# Recognition of an MxaD family protein by a nanobody

The target was an MxaD family protein from Pseudomonadota.

Target sequence: MATVRKQFRSARLADEVWALLRRFEAVHEMAPGFVTATKMEPSGARMVMFANGTEVREWLVSSDDAERRLVYAILDHPRIQHYSATAQVLEDGDGCRFVWTVDFLPDAMAGTQTASMEAGLAAMAKVLG

Starting nanobody (VHH) sequence: EVQLVESGGGLVQPGGSLTLSCAASGFTFSSYDMAWYRQAPGKKRELVAYIGYGGAIDYMKSVKGRFTISRDNAKNSVYLQMNSLRAEDTAVYYCAAFEAIGFKEYWGQGTLVTVSS

All structures here were predicted by computer, and every outcome was calculated from the modelled interface rather than measured.

## CDR3 beside the target's Thr54

The first design carried K104Y in CDR3 (residues are numbered sequentially along each chain), and its predicted binding was essentially unchanged. The nanobody's Lys104 had rested against the target's Thr54 and hydrogen-bonded to it through the backbone. Tyr104 only grazed Asn52 and Thr54 of the target, which suggests that the lysine's contacts contributed little. The starting sequence remained the template, meaning the best design so far and the basis for the next substitution.

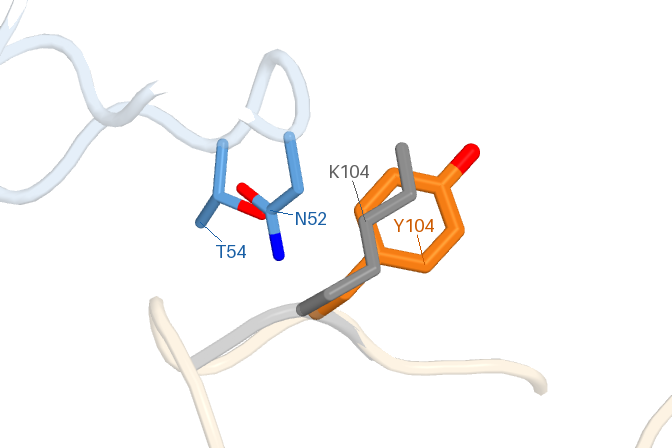
K104Y is shown with the old side chain in gray, the new one in orange, and the target's Asn52 and Thr54 in blue. Only one of the repeated predictions is pictured each time, with dashes for its possible hydrogen bonds; a bond that most other predictions lack is treated as absent in the text.

## CDR1 and CDR2 around the target's Arg79

Y50F, in CDR2, brought a large predicted loss. In the template, Tyr50 hydrogen-bonded to the target's Arg79 and lay against Pro106, Ala108 and Met109 in a second target loop. Phenylalanine keeps the ring but lacks the hydroxyl, so the missing hydrogen bond was a plausible cause. The variant could not be placed reliably on the target, however, and its contacts remained unknown. Tyr50 was kept.

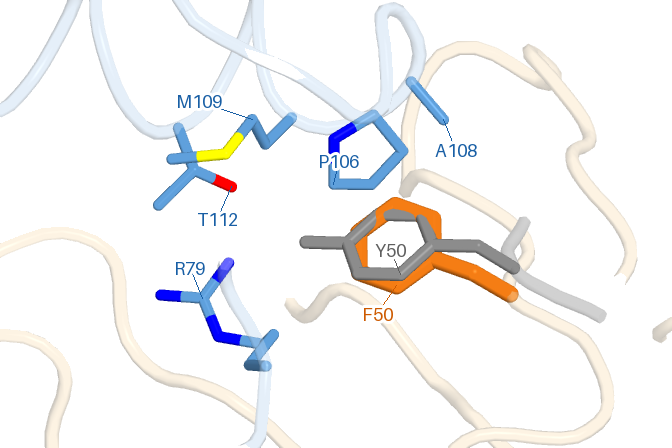
Y50F is shown with the target's Arg79, Pro106, Ala108, Met109 and Thr112.

The CDR1 substitution D33S also produced a large predicted loss and was set aside. The nanobody's Asp33 had formed a salt bridge with the target's Arg79, and had both touched and hydrogen-bonded to Thr112 in a target helix. No dependable complex emerged with serine. Being shorter and uncharged, it may have been unable to replace the polar interactions of the carboxylate.

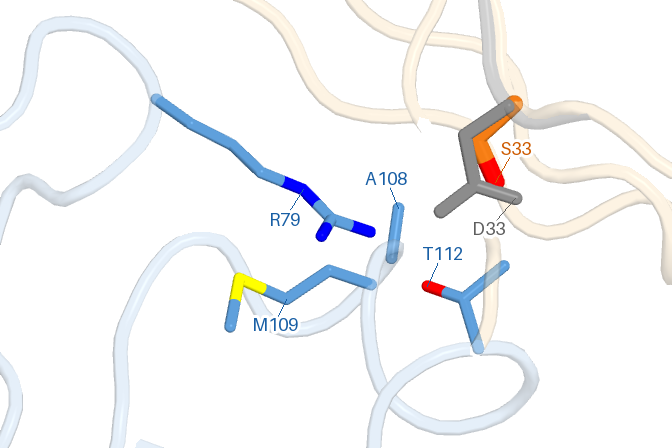
D33S is laid onto the template's pose, beside the target's Arg79, Ala108, Met109 and Thr112.

With D33E at the same position, the predicted loss was again large. Glutamate preserved the charge that had paired with the target's Arg79, yet the binding orientation became uncertain. Negative charge alone was therefore not enough, and the extra methylene probably put the carboxylate out of register with Arg79 and Thr112. The template retained Asp33.

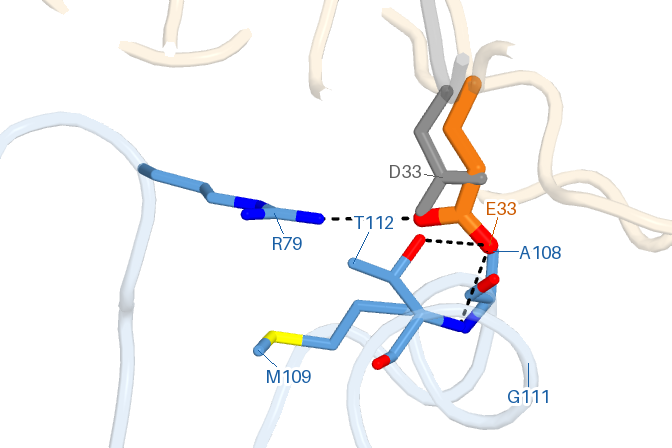
D33E appears among the target's Arg79, Ala108, Met109, Gly111 and Thr112.

## CDR3 against the target's Ile74, Ile80 and Tyr83

F103W, in CDR3, gave a predicted gain and became part of the template. The nanobody's Phe103 had nestled among the target's Val56, Ile74, His77, Arg79, Ile80, Tyr83 and Met109, a largely hydrophobic patch built from strands and loops. Trp103 met the same residues. Since the partners did not change, the likely benefit was that the broader indole ring covered them more completely and buried more nonpolar surface.

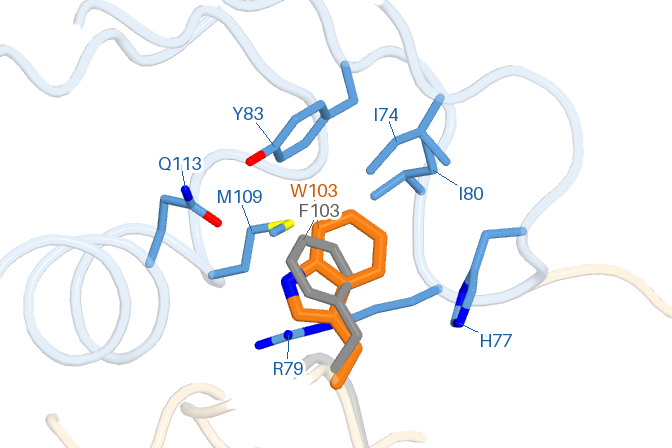
F103W is shown with target residues including Ile74, His77, Arg79, Ile80, Tyr83 and Met109.

## CDR2 along the target loop at Ala108

A large predicted loss followed Y50H, and the substitution was dropped. The modelling found no convincing arrangement for this variant. Histidine is aromatic and can form hydrogen bonds, but its reach is shorter than that of tyrosine. It probably could not both engage the target's Arg79 and cover Pro106, Ala108 and Met109, as the nanobody's Tyr50 had.

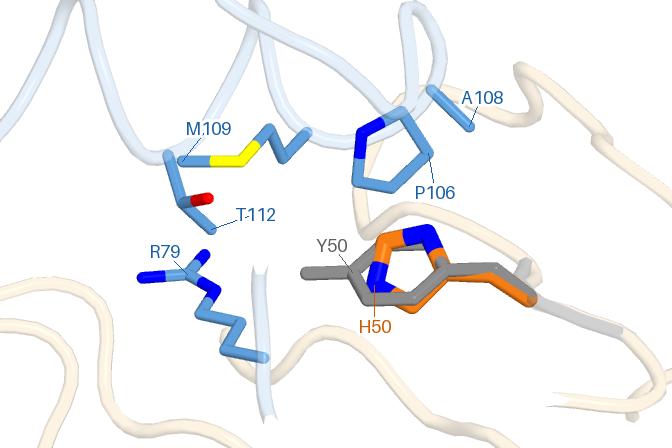
Y50H is superimposed on the template's pose, with the target's Arg79, Pro106, Ala108, Met109 and Thr112.

The next design, A56V in CDR2, showed a large predicted loss. Val56 still touched the target's Ala108, as alanine had, but contacts elsewhere gave way. The nanobody's Asp58 no longer lay against Ala108 or hydrogen-bonded to its backbone, and framework residue Tyr37 lost its packing with the target's Pro78. The branched side chain may have acted as a wedge that shifted the nanobody on the target. Ala56 stayed.

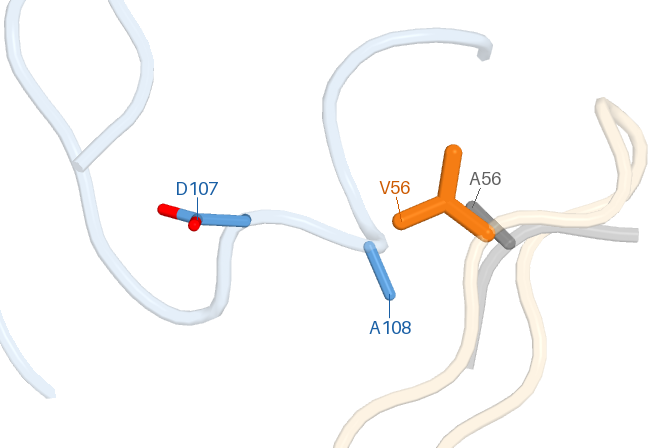
A56V is shown next to the target's Asp107 and Ala108.

G52L, also in CDR2, led to a large predicted loss and was not carried forward. Gly52 had made only glancing contact with the target's Ala108, and the leucine variant yielded no trustworthy model of the complex. Contacts alone did not explain the result. Glycine may have mattered because it takes up so little room, or because it allows backbone conformations that other residues resist.

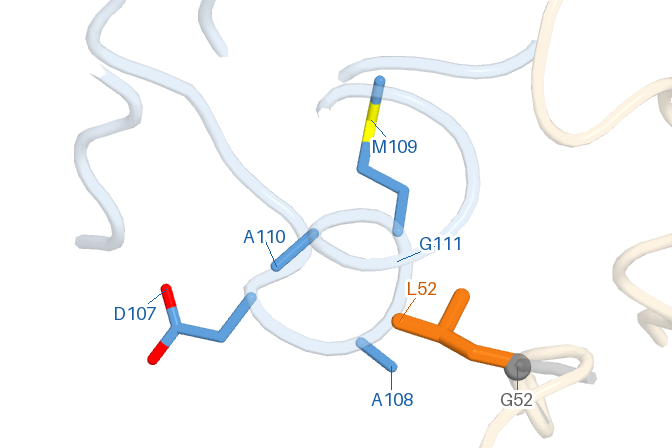
G52L is laid onto the template's pose, alongside the target's Asp107 through Gly111.

## CDR3 and the hydrophobic patch

The CDR3 substitution W103L resulted in a predicted loss. Leu103 stayed in contact with the target's Val56, His77, Arg79 and Ile80 and added a backbone hydrogen bond to His77, but it no longer reached Ile74, Tyr83 or Met109. The new bond apparently did not make up for the surface left uncovered. Among leucine, phenylalanine and tryptophan, the predictions favored the largest side chain, and Trp103 remained in the template.

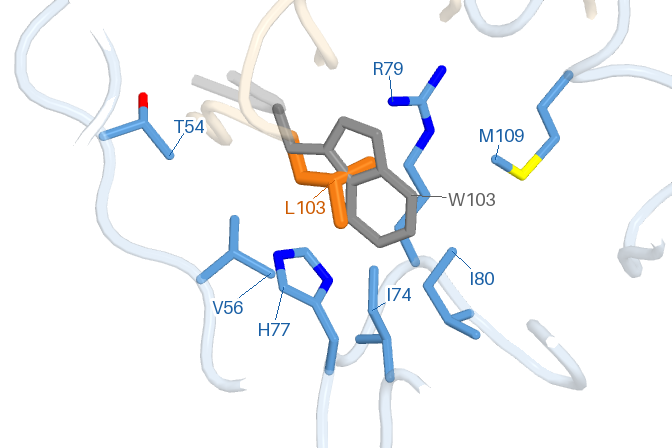
W103L is shown with the target's Thr54, Val56, Ile74, His77, Arg79, Ile80 and Met109.

## CDR2 near the target's Asp107

D58S, in CDR2, yielded a predicted gain. The nanobody's Asp58 had lain against the target's Pro106, Asp107 and Ala108 and hydrogen-bonded to the backbone of Asp107 and Ala108, but this held its negative charge close to that of Asp107. Ser58 gave up the packing, kept a bond to the Ala108 backbone and hydrogen-bonded to Asp107 itself. Exchanging a repelling carboxylate for a neutral hydrogen-bond donor was the probable source of the gain. The template now carried F103W and D58S.

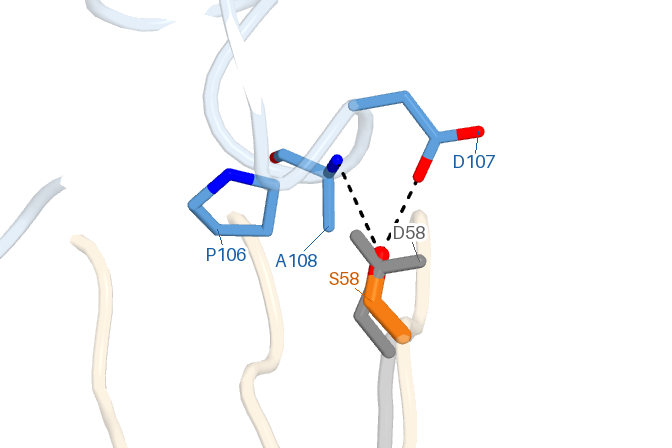
D58S appears beside the target's Pro106, Asp107 and Ala108.

On this template, A56H caused a large predicted loss and was discarded. The methyl group of the nanobody's Ala56 had sat directly against the target's Ala108, whereas the histidine variant had no well-defined position on the target. As with valine, the simplest reading was that the side chain was too big for so close an approach.

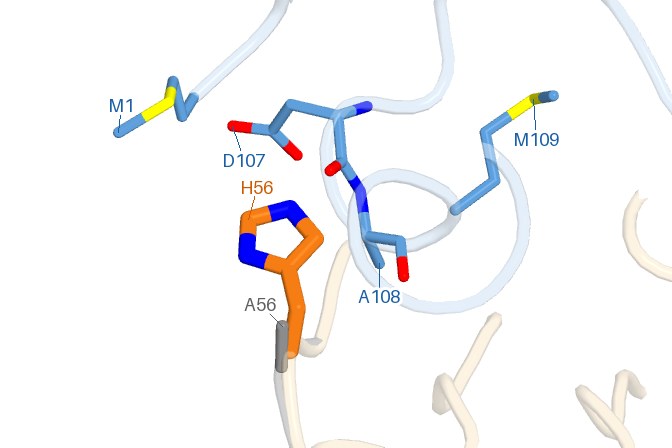
A56H is overlaid on the template's pose, with the target's Met1, Asp107, Ala108 and Met109.

## CDR3 at the target's Arg79 and the helix bearing Ser116

For F98R, in CDR3, the outcome was a large predicted loss. The ring of the nanobody's Phe98 had leaned on the target's Arg79. An arginine there would bring two positive groups together, so repulsion was a reasonable explanation, although the modelled complex was too uncertain to confirm it. The template was left as it was.

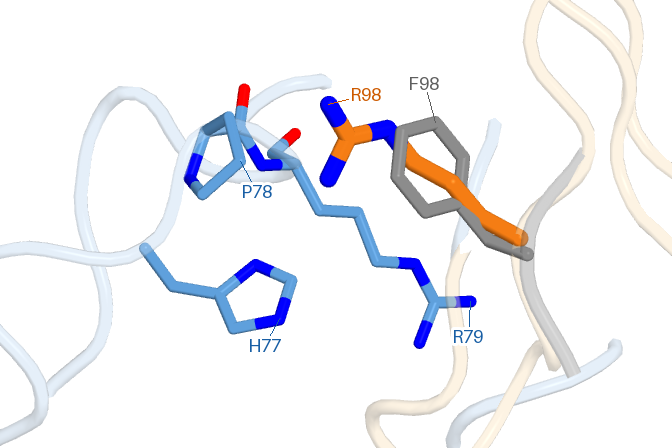
F98R is laid onto the template's pose, near the target's His77, Pro78 and Arg79.

I101Y, further along CDR3, made no appreciable difference to predicted binding. Both the old and the new residue hydrogen-bonded through their backbone to the target's Asn52. The side-chain contact moved along the target helix, from Ser116 with isoleucine to Ala115 and Ala119 with tyrosine. One modest contact seemed to have been traded for another of similar value, and Ile101 was retained.

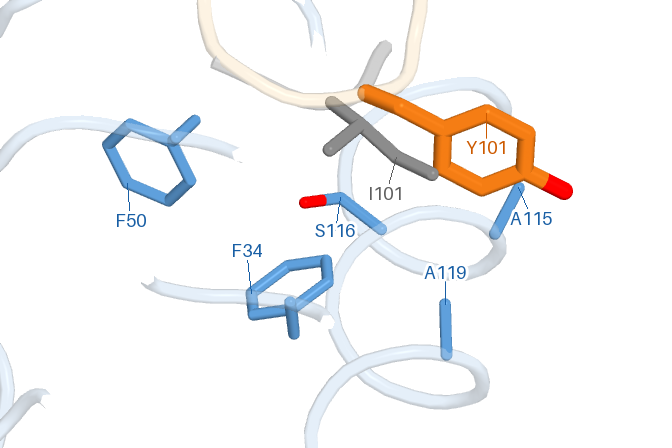
I101Y is shown with the target's Phe34, Phe50, Ala115, Ser116 and Ala119.

## CDR2 across the target's Pro106 to Met109

The design with Y50M registered a large predicted loss. Met50 touched only the target's Ala108, giving up the tyrosine's hydrogen bond to Arg79 and its contacts with Pro106 and Met109. The framework's hold on the target's Pro78 also loosened, as Tyr37 lost its hydrogen bond to that residue's backbone and Trp107 lost its packing. A new contact between the nanobody's Ile101 and the target's Asn52 did not compensate. Together with the phenylalanine and histidine variants, this suggested that the position needed both the ring and the well-placed hydroxyl of tyrosine, which was kept.

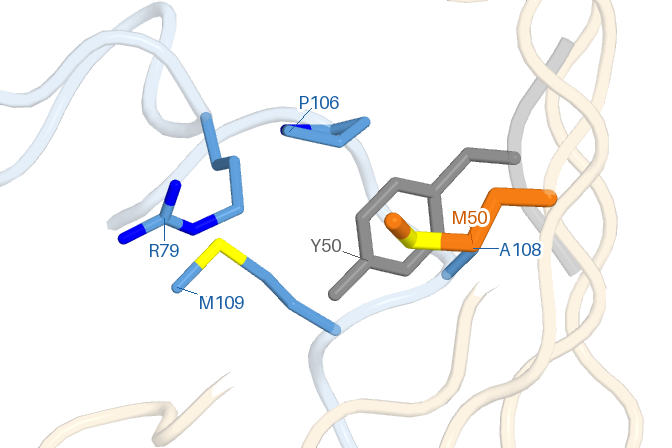
Y50M appears with the target's Arg79, Pro106, Ala108 and Met109.

A56Y likewise incurred a large predicted loss and was not adopted. Where the nanobody's Ala56 had fitted against the target's Ala108, tyrosine left no credible binding geometry to inspect. Valine, histidine and tyrosine differ widely in chemistry but are all larger than alanine, which pointed to lack of space as the shared problem.

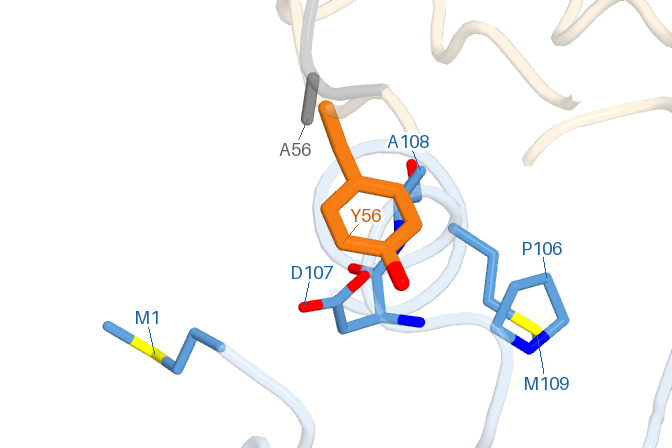
A56Y is superimposed on the template's pose, with the target's Met1 and Pro106 through Met109.

## The base of CDR3 beside the target's Arg79

F98H produced a predicted gain and was carried forward. His98 lay against the target's Arg79, as phenylalanine had. Meanwhile the nanobody's Asp33 lost its salt bridge to Arg79, and its Tyr37 lost the hydrogen bond to the backbone of the target's Pro78, so the contacts did not account for the gain. A smaller, polar and mostly neutral ring may have suited the surroundings of Arg79, without the full positive charge that arginine had introduced.

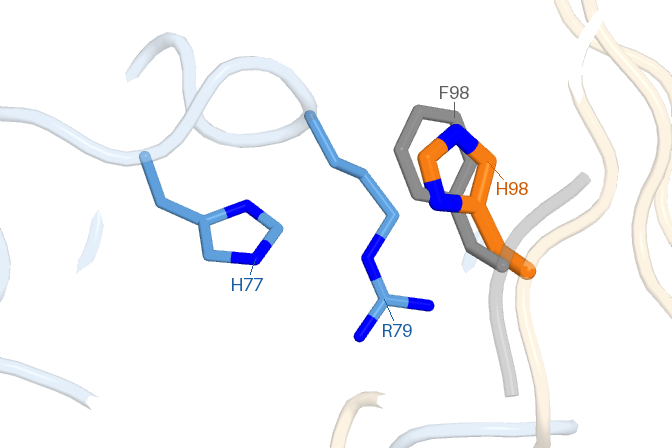
F98H is shown beside the target's His77 and Arg79.

## The interface as a whole

The best design combined D58S, F98H and F103W, and it showed a large predicted gain over the starting nanobody.

Final sequence: EVQLVESGGGLVQPGGSLTLSCAASGFTFSSYDMAWYRQAPGKKRELVAYIGYGGAISYMKSVKGRFTISRDNAKNSVYLQMNSLRAEDTAVYYCAAHEAIGWKEYWGQGTLVTVSS

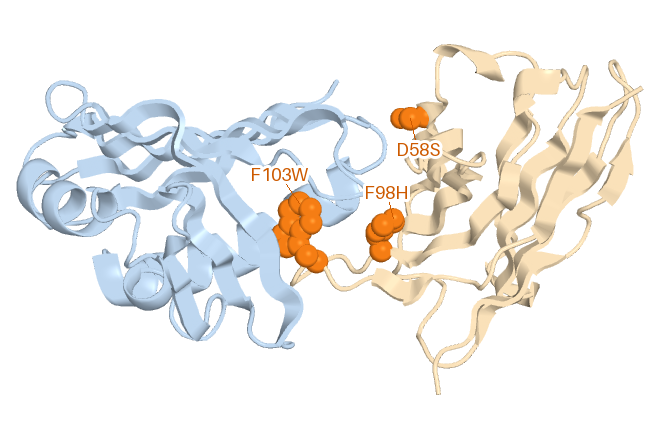
The final complex is shown with the target in pale blue, the nanobody in pale orange, and the side chains changed by D58S, F98H and F103W as orange spheres.

For this target, the predictions favored a large aromatic side chain at nanobody position 103. In the final model, tryptophan there covered the target's Phe50, Val56, Ile74, His77, Arg79, Ile80 and Tyr83. They also favored tyrosine at 50, linking the target's Arg79 to the loop from Pro106 to Met109, and histidine at 98, resting on Arg79. Aspartate was preferred at 33, where its hydrogen bond to the target's Thr112 persisted after the salt bridge had gone.

Along the target's Asp107 and Ala108, the favored CDR2 residues were small: glycine at 52, alanine at 56 and a neutral, hydrogen-bonding serine at 58. The framework residues Tyr37, Leu47 and Trp107 supplied further contact with the target's Pro78 and Pro106, although they were never varied. Positions 101 and 104 each accepted tyrosine without predicted benefit.

The predictions argued against added bulk at nanobody positions 52 and 56, a smaller aliphatic residue at 103, and even conservative replacement of Asp33 or Tyr50. They also disfavored like charges facing each other, whether a positive residue beside the target's Arg79 or a negative one beside its Asp107.